A receiver domain, the regulatory module of bacterial two-component signalling, presents a binder with a chemically mixed surface. The site considered here spans helices and the loops between them. Small and greasy side chains form a shallow nonpolar area, while arginines, a lysine and an aspartate stand around it. A binder must therefore bury hydrophobic surface without leaving the surrounding charges unanswered. The target is this response regulatory domain, which may be one domain of a longer protein.

Target sequence: MSMRCLLVDDSIRFLEAARSLLERDGIPVVGVALSGTEALAQAAELTPDIVLVDLELDGESGFDVAVELTRSVSCVIILISTHALDDVQELVAGSPARGFLPKSALSARAIRELLGGDGEGPPA

The starting binder was an 88-residue helical miniprotein.

Starting binder sequence: MHLTEEEERLLREIIRIQGEFIEKVRREGSPREFRHVVRLFREAMRAFRSGELSVEQLAFRTGLIIAIISDQMEKRIARERARRGGNQ

All structures and outcomes below were computed, not measured, and experiments might rank these binding effects differently.

The starting binder met the target mainly through its third helix. Binder Leu64 lay against target Phe14, Ala17, Ala18 and Leu21, and binder Ile68 reached Phe14, Lys103 and Ser104. Polar contacts surrounded this core: binder Glu56 paired with target Arg24, binder Glu74 with Arg13, and binder Lys75 with Asp10. This binder was the first current lead.

The first mutant combined R61I + I68H + D71Q, all on helix 3. In the lead, the Arg61 side chain hydrogen-bonded to the backbone of target Leu106, Ile68 packed against Phe14, Lys103 and Ser104, and Asp71 hydrogen-bonded to Ser11 despite lying near the like-charged Asp10. The mutant showed a large predicted loss, and the lead stayed. The model placed none of the new side chains reliably. Losing a polar anchor and a hydrophobic contact together may have been costly, but the three effects cannot be separated.

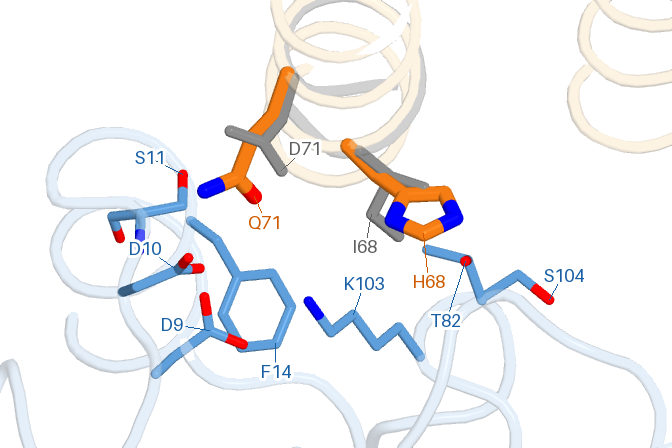
Binder substitutions I68H and D71Q, laid onto the earlier pose near target Asp10, Ser11, Phe14 and Lys103, with old side chains gray, new ones orange and target residues blue. Throughout, dashed lines are the polar contacts of just the one model drawn; a bond that most other predictions lack is treated as absent in the text.

K75T changed a lysine near the end of helix 3 that formed a salt bridge with target Asp10. The predicted effect was negative, and the lead was kept. Thr75 made no lasting contact with the target, and Asp71 no longer packed on Ser11. Threonine is shorter and uncharged, so it probably could not replace the attraction to Asp10.

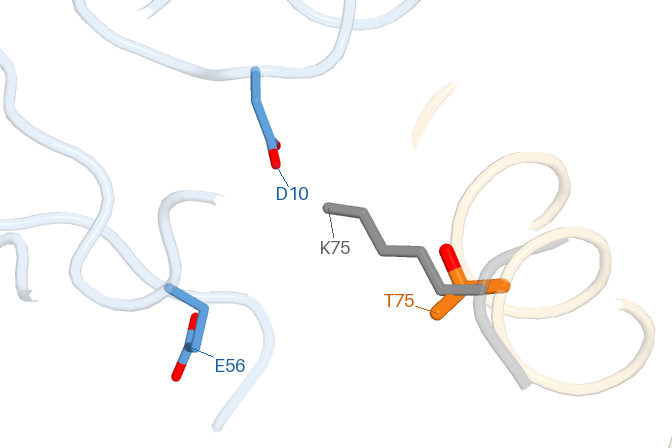
Binder substitution K75T beside target Asp10 and Glu56.

R61F replaced the helix 3 arginine whose side chain hydrogen-bonded to the backbone of target Leu106. This mutant came out far behind in the prediction, leaving the lead in place. The pose of Phe61 was too uncertain to interpret. Phenylalanine's side chain cannot form that hydrogen bond, which is a likely part of the cost.

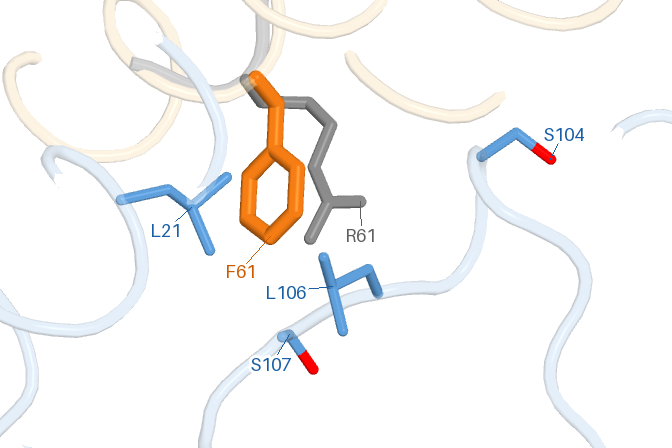
Binder substitution R61F, laid onto the earlier pose near target Leu21, Ser104, Leu106 and Ser107.

D71G removed the side chain that hydrogen-bonded to target Ser11 and lay close to Asp10. By the score the mutant was greatly inferior, so the lead did not change. Gly71 had no stable contact with the target, although binder Glu74 now also packed on Arg13. The lost polar contact may have outweighed any relief from the nearby negative charge.

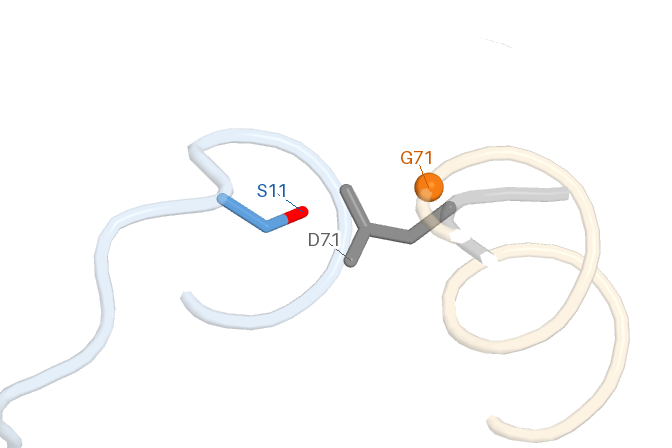
Binder substitution D71G facing target Ser11.

I68T altered the helix 3 isoleucine packed against target Phe14, Lys103 and Ser104. A large predicted loss followed, and the substitution was dropped. Thr68 could not be placed with confidence. Being smaller and more polar, it probably offered less hydrophobic surface to this part of the target.

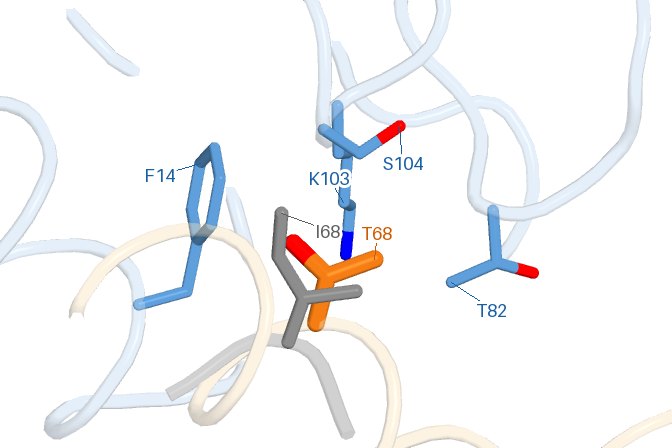
Binder substitution I68T near target Phe14, Thr82, Lys103 and Ser104.

The next mutant joined L40T + D71L + K75Y. Leu40, on helix 2, packed on target Ser104; Asp71 hydrogen-bonded to Ser11; Lys75 paired with Asp10. The combined predicted effect was strongly negative, and the lead remained. No replacement had a dependable pose. Two charged side chains that served polar target residues were gone, a plausible reason for the loss, though the share of each substitution is unknown.

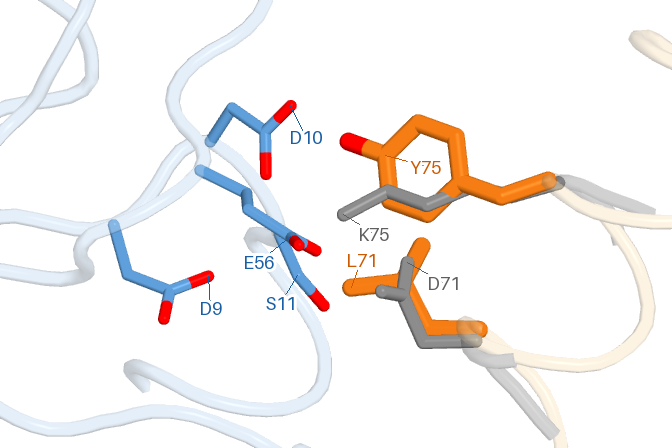
Binder substitutions D71L and K75Y, laid onto the earlier pose near target Asp10, Ser11 and Glu56.

E7Q exchanged a charged residue for a neutral one on helix 1, where Glu7 had no stable target contact. The mutant came out ahead in the prediction and became the current lead. Gln7 did not touch the target either, so the contacts do not explain the gain.

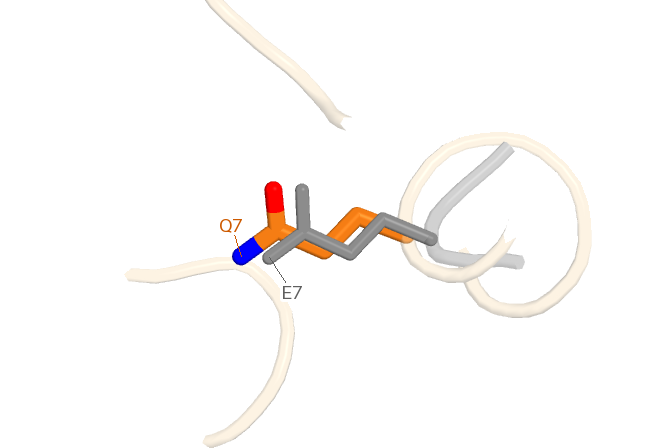
Binder substitution E7Q on helix 1, with no target residue close enough to be drawn.

On this lead, E52D + R61M + E74L were combined. Glu52, in a loop, formed a salt bridge with target Arg109; the Arg61 side chain hydrogen-bonded to the backbone of Ser104 and Leu106; Glu74 paired with Arg13. The mutant was inferior by a wide margin, and the lead was retained. All three new side chains were poorly defined. Methionine cannot supply the hydrogen bonds of Arg61, nor leucine the charge of Glu74, but their costs were not isolated.

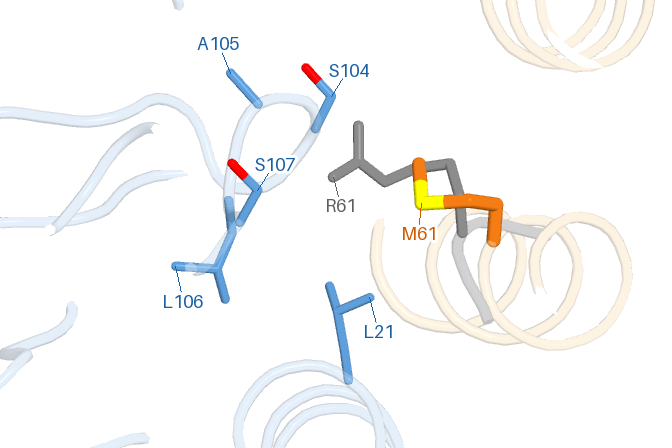
Binder substitution R61M near target Ser104, Ala105, Leu106 and Ser107.

I68V made a smaller change to the isoleucine packed on target Phe14, Lys103 and Ser104. The predicted loss was again large, and the lead stood. Val68 kept all three contacts, but binder Leu64 lost its packing on Ala17 and Ala18, Gln57 lost its hydrogen bond to Asp25, and Lys75 came near the like-charged Lys103. The slightly smaller side chain may have filled the nonpolar area less well.

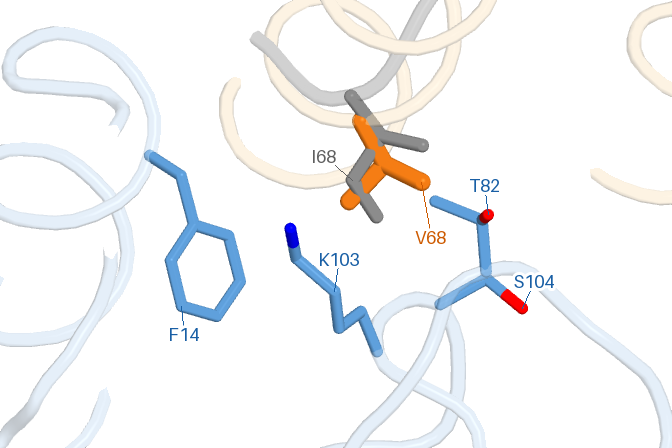
Binder substitution I68V near target Phe14, Thr82, Lys103 and Ser104.

F60D replaced an aromatic residue on helix 3 that packed on target Ser20, Leu21 and Arg24. The prediction placed the mutant level with the lead, so the substitution was not carried forward. Asp60 still packed on Leu21 and Arg24 and gained a salt bridge with Arg24, while the hydrogen bond from Asp71 to Ser11 disappeared. The new charge pairing may have offset the lost aromatic surface.

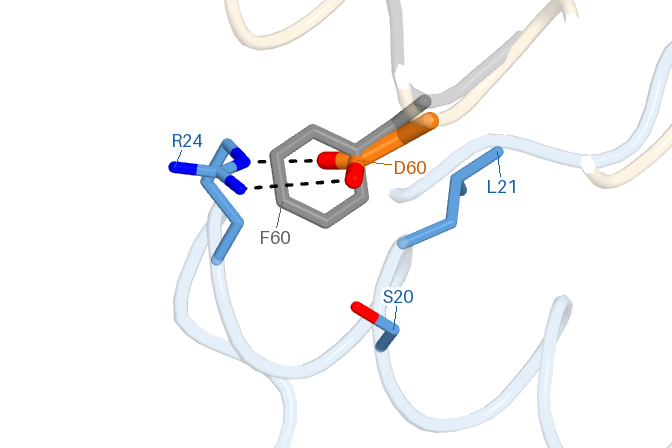
Binder substitution F60D near target Ser20, Leu21 and Arg24.

K75L tested a greasy side chain in place of the lysine paired with target Asp10. It fell far behind in the prediction, and the lead was unchanged. Leu75 found no stable target contact, even though Asp71 gained a salt bridge with Arg13. Leucine has no charge with which to answer Asp10, the likeliest reason for the loss.

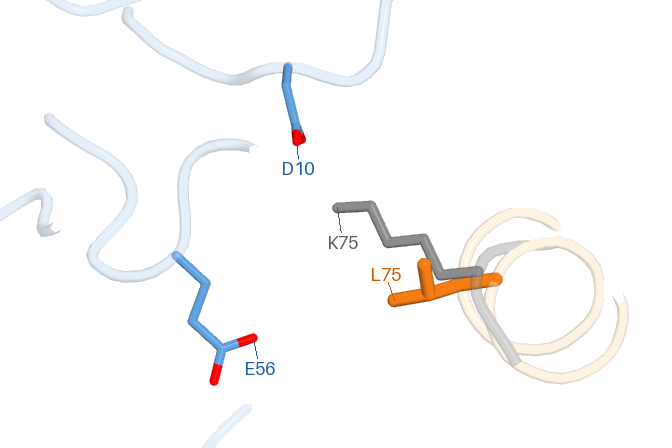
Binder substitution K75L beside target Asp10 and Glu56.

H36E + F60D + S70T were then introduced together. His36, on helix 2, had no stable target contact; Phe60 packed on Ser20, Leu21 and Arg24; Ser70 packed on Arg13. This mutant was superior by the score and became the current lead, carrying all three substitutions alongside E7Q. Glu36 remained clear of the target, Asp60 paired with Arg24, and Thr70 kept the packing on Arg13. Since F60D alone had made no real difference, the gain may have come from another substitution or from the combination; the contacts do not settle it.

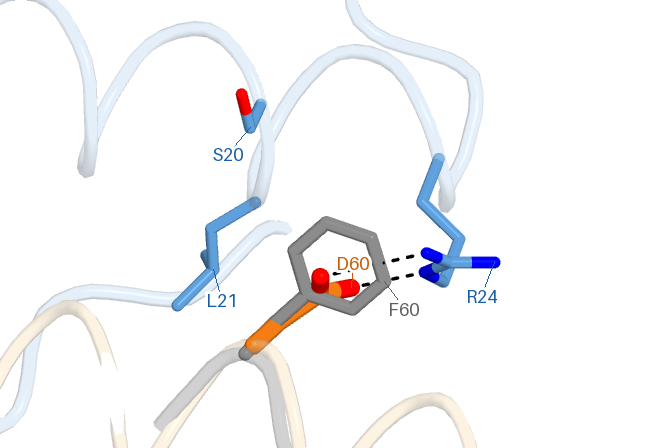
Binder substitution F60D near target Ser20, Leu21 and Arg24.

R9A removed a long, charged side chain from helix 1, where Arg9 had no stable target contact. There was neither a clear predicted gain nor a loss, and the lead was kept. Ala9 was likewise out of contact, which fits the neutral result.

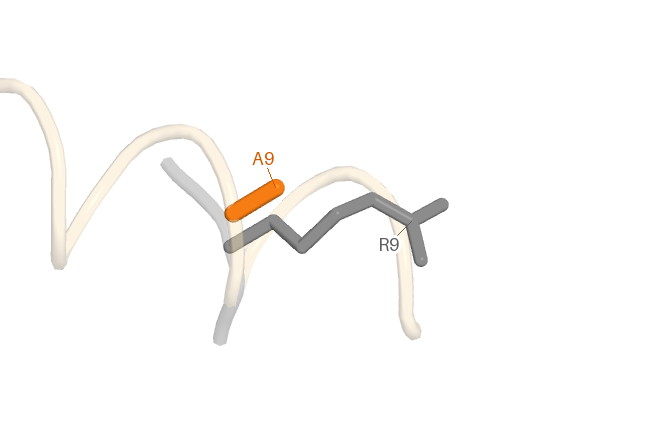
Binder substitution R9A on helix 1, with no target residue close enough to be drawn.

G63A + I69M + Q72K changed three helix 3 positions. Gly63 only grazed target Ala17, while Ile69 and Gln72 had no stable target contact. The mutant matched the lead in the prediction and did not replace it. Ala63 still grazed Ala17, Met69 stayed out of contact, and Lys72 brushed Thr82; Asp71 also gained a salt bridge with Arg13. Such slight direct contacts may explain the small overall effect.

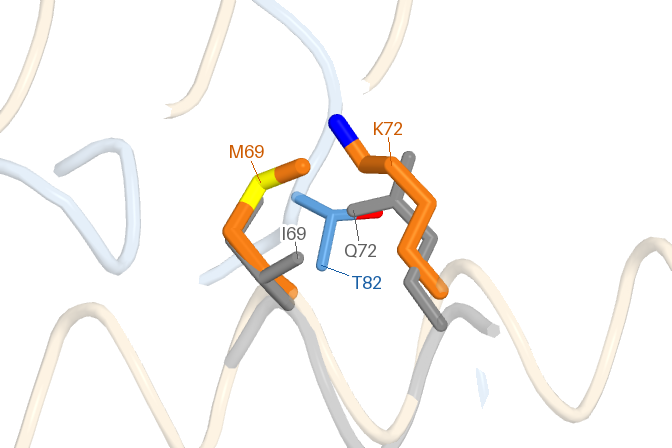
Binder substitutions I69M and Q72K near target Thr82.

I14T + I68V + Q88N returned to position 68, where isoleucine packed on target Phe14, Lys103 and Ser104. Ile14 on helix 1 and Gln88 at the chain end had no stable target contact. The predicted effect was close to nil, and the lead held. Val68 preserved its contacts, Leu64 added packing on Leu106, and Asp71 paired with Arg13. These additions may have compensated for the smaller side chain, but the other substitutions and the altered background prevent a firm comparison with I68V alone.

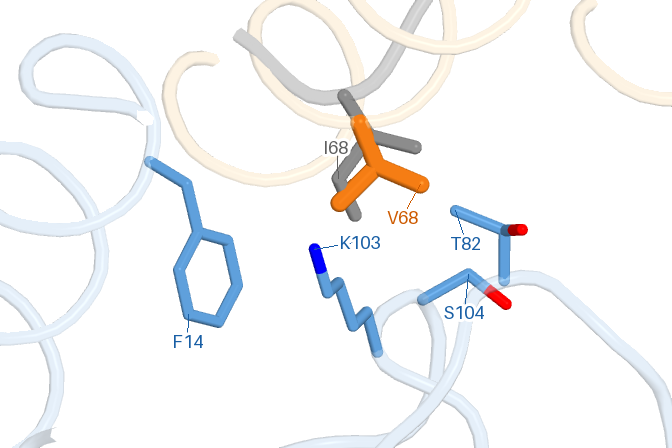
Binder substitution I68V near target Phe14, Thr82, Lys103 and Ser104.

E56R + I68K + R61L changed three contacting residues on helix 3. Glu56 packed on target Arg24, Ile68 on Phe14, Lys103 and Ser104, and the Arg61 side chain hydrogen-bonded to the backbone of Ser104 and Leu106. The mutant suffered a large predicted loss, and the lead stayed. None of the new side chains had a reliable pose. Positive charges introduced near Arg24 and Lys103 would be expected to repel them, though no single substitution can be blamed.

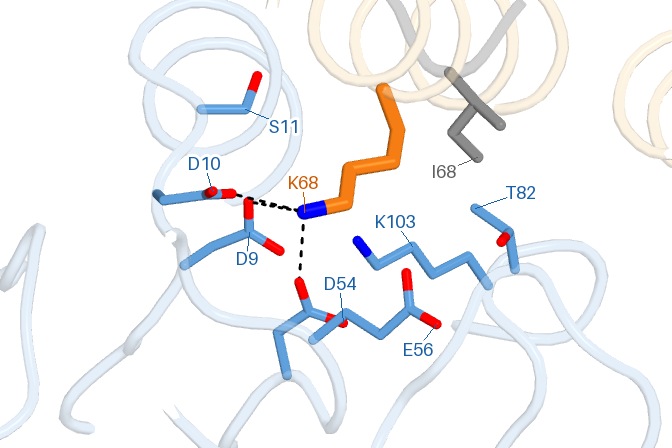
Binder substitution I68K near target Asp10, Asp54, Glu56, Thr82 and Lys103.

The best design overall was therefore the starting binder with E7Q, H36E, F60D and S70T, predicted to be better than the start.

Final binder sequence: MHLTEEQERLLREIIRIQGEFIEKVRREGSPREFREVVRLFREAMRAFRSGELSVEQLADRTGLIIAIITDQMEKRIARERARRGGNQ

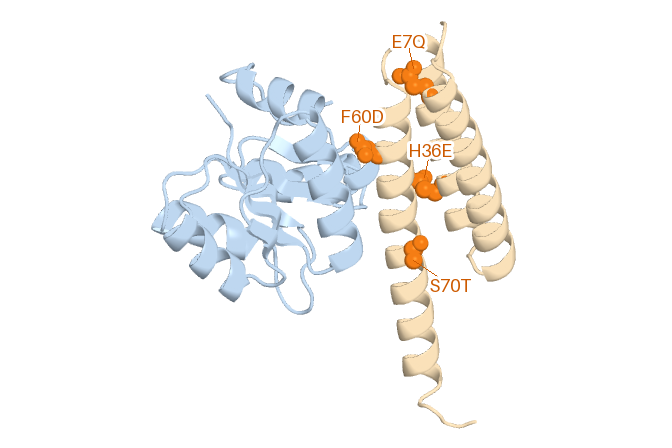
The whole final complex, with target pale blue, binder pale orange and the side chains that differ from the start as orange spheres.

For this target, the predictions favor a helix with a hydrophobic center and matched polar groups around it. At binder position 68, they favor isoleucine against target Phe14, Lys103 and Ser104. Threonine and valine alone were costly, although valine was tolerated within one later combination. Leu64 supplies further nonpolar packing on Phe14, Ala17, Ala18 and Leu21, but was never varied.

Position 61 favors arginine, whose side chain reaches the backbone of Ser104 and Leu106. Phenylalanine alone was strongly unfavorable, and the mutants containing isoleucine, methionine or leucine there also fell far behind. Position 75 favors lysine opposite Asp10; threonine and leucine each lost ground. Position 71 favors aspartate near Ser11, since glycine was costly, while glutamine and leucine failed only in combinations.

Near Arg24, position 60 accepts either an aromatic or an acidic side chain. Acidic residues at 52, 56 and 74 suit Arg109, Arg24 and Arg13, but their replacements were tested only in groups. The predictions advise against removing the charge that answers Asp10, trimming the hydrophobic center without compensation, or giving up the hydrogen bonds of Arg61. Changes away from the interface can also matter, as E7Q showed, even when the contacts offer no reason.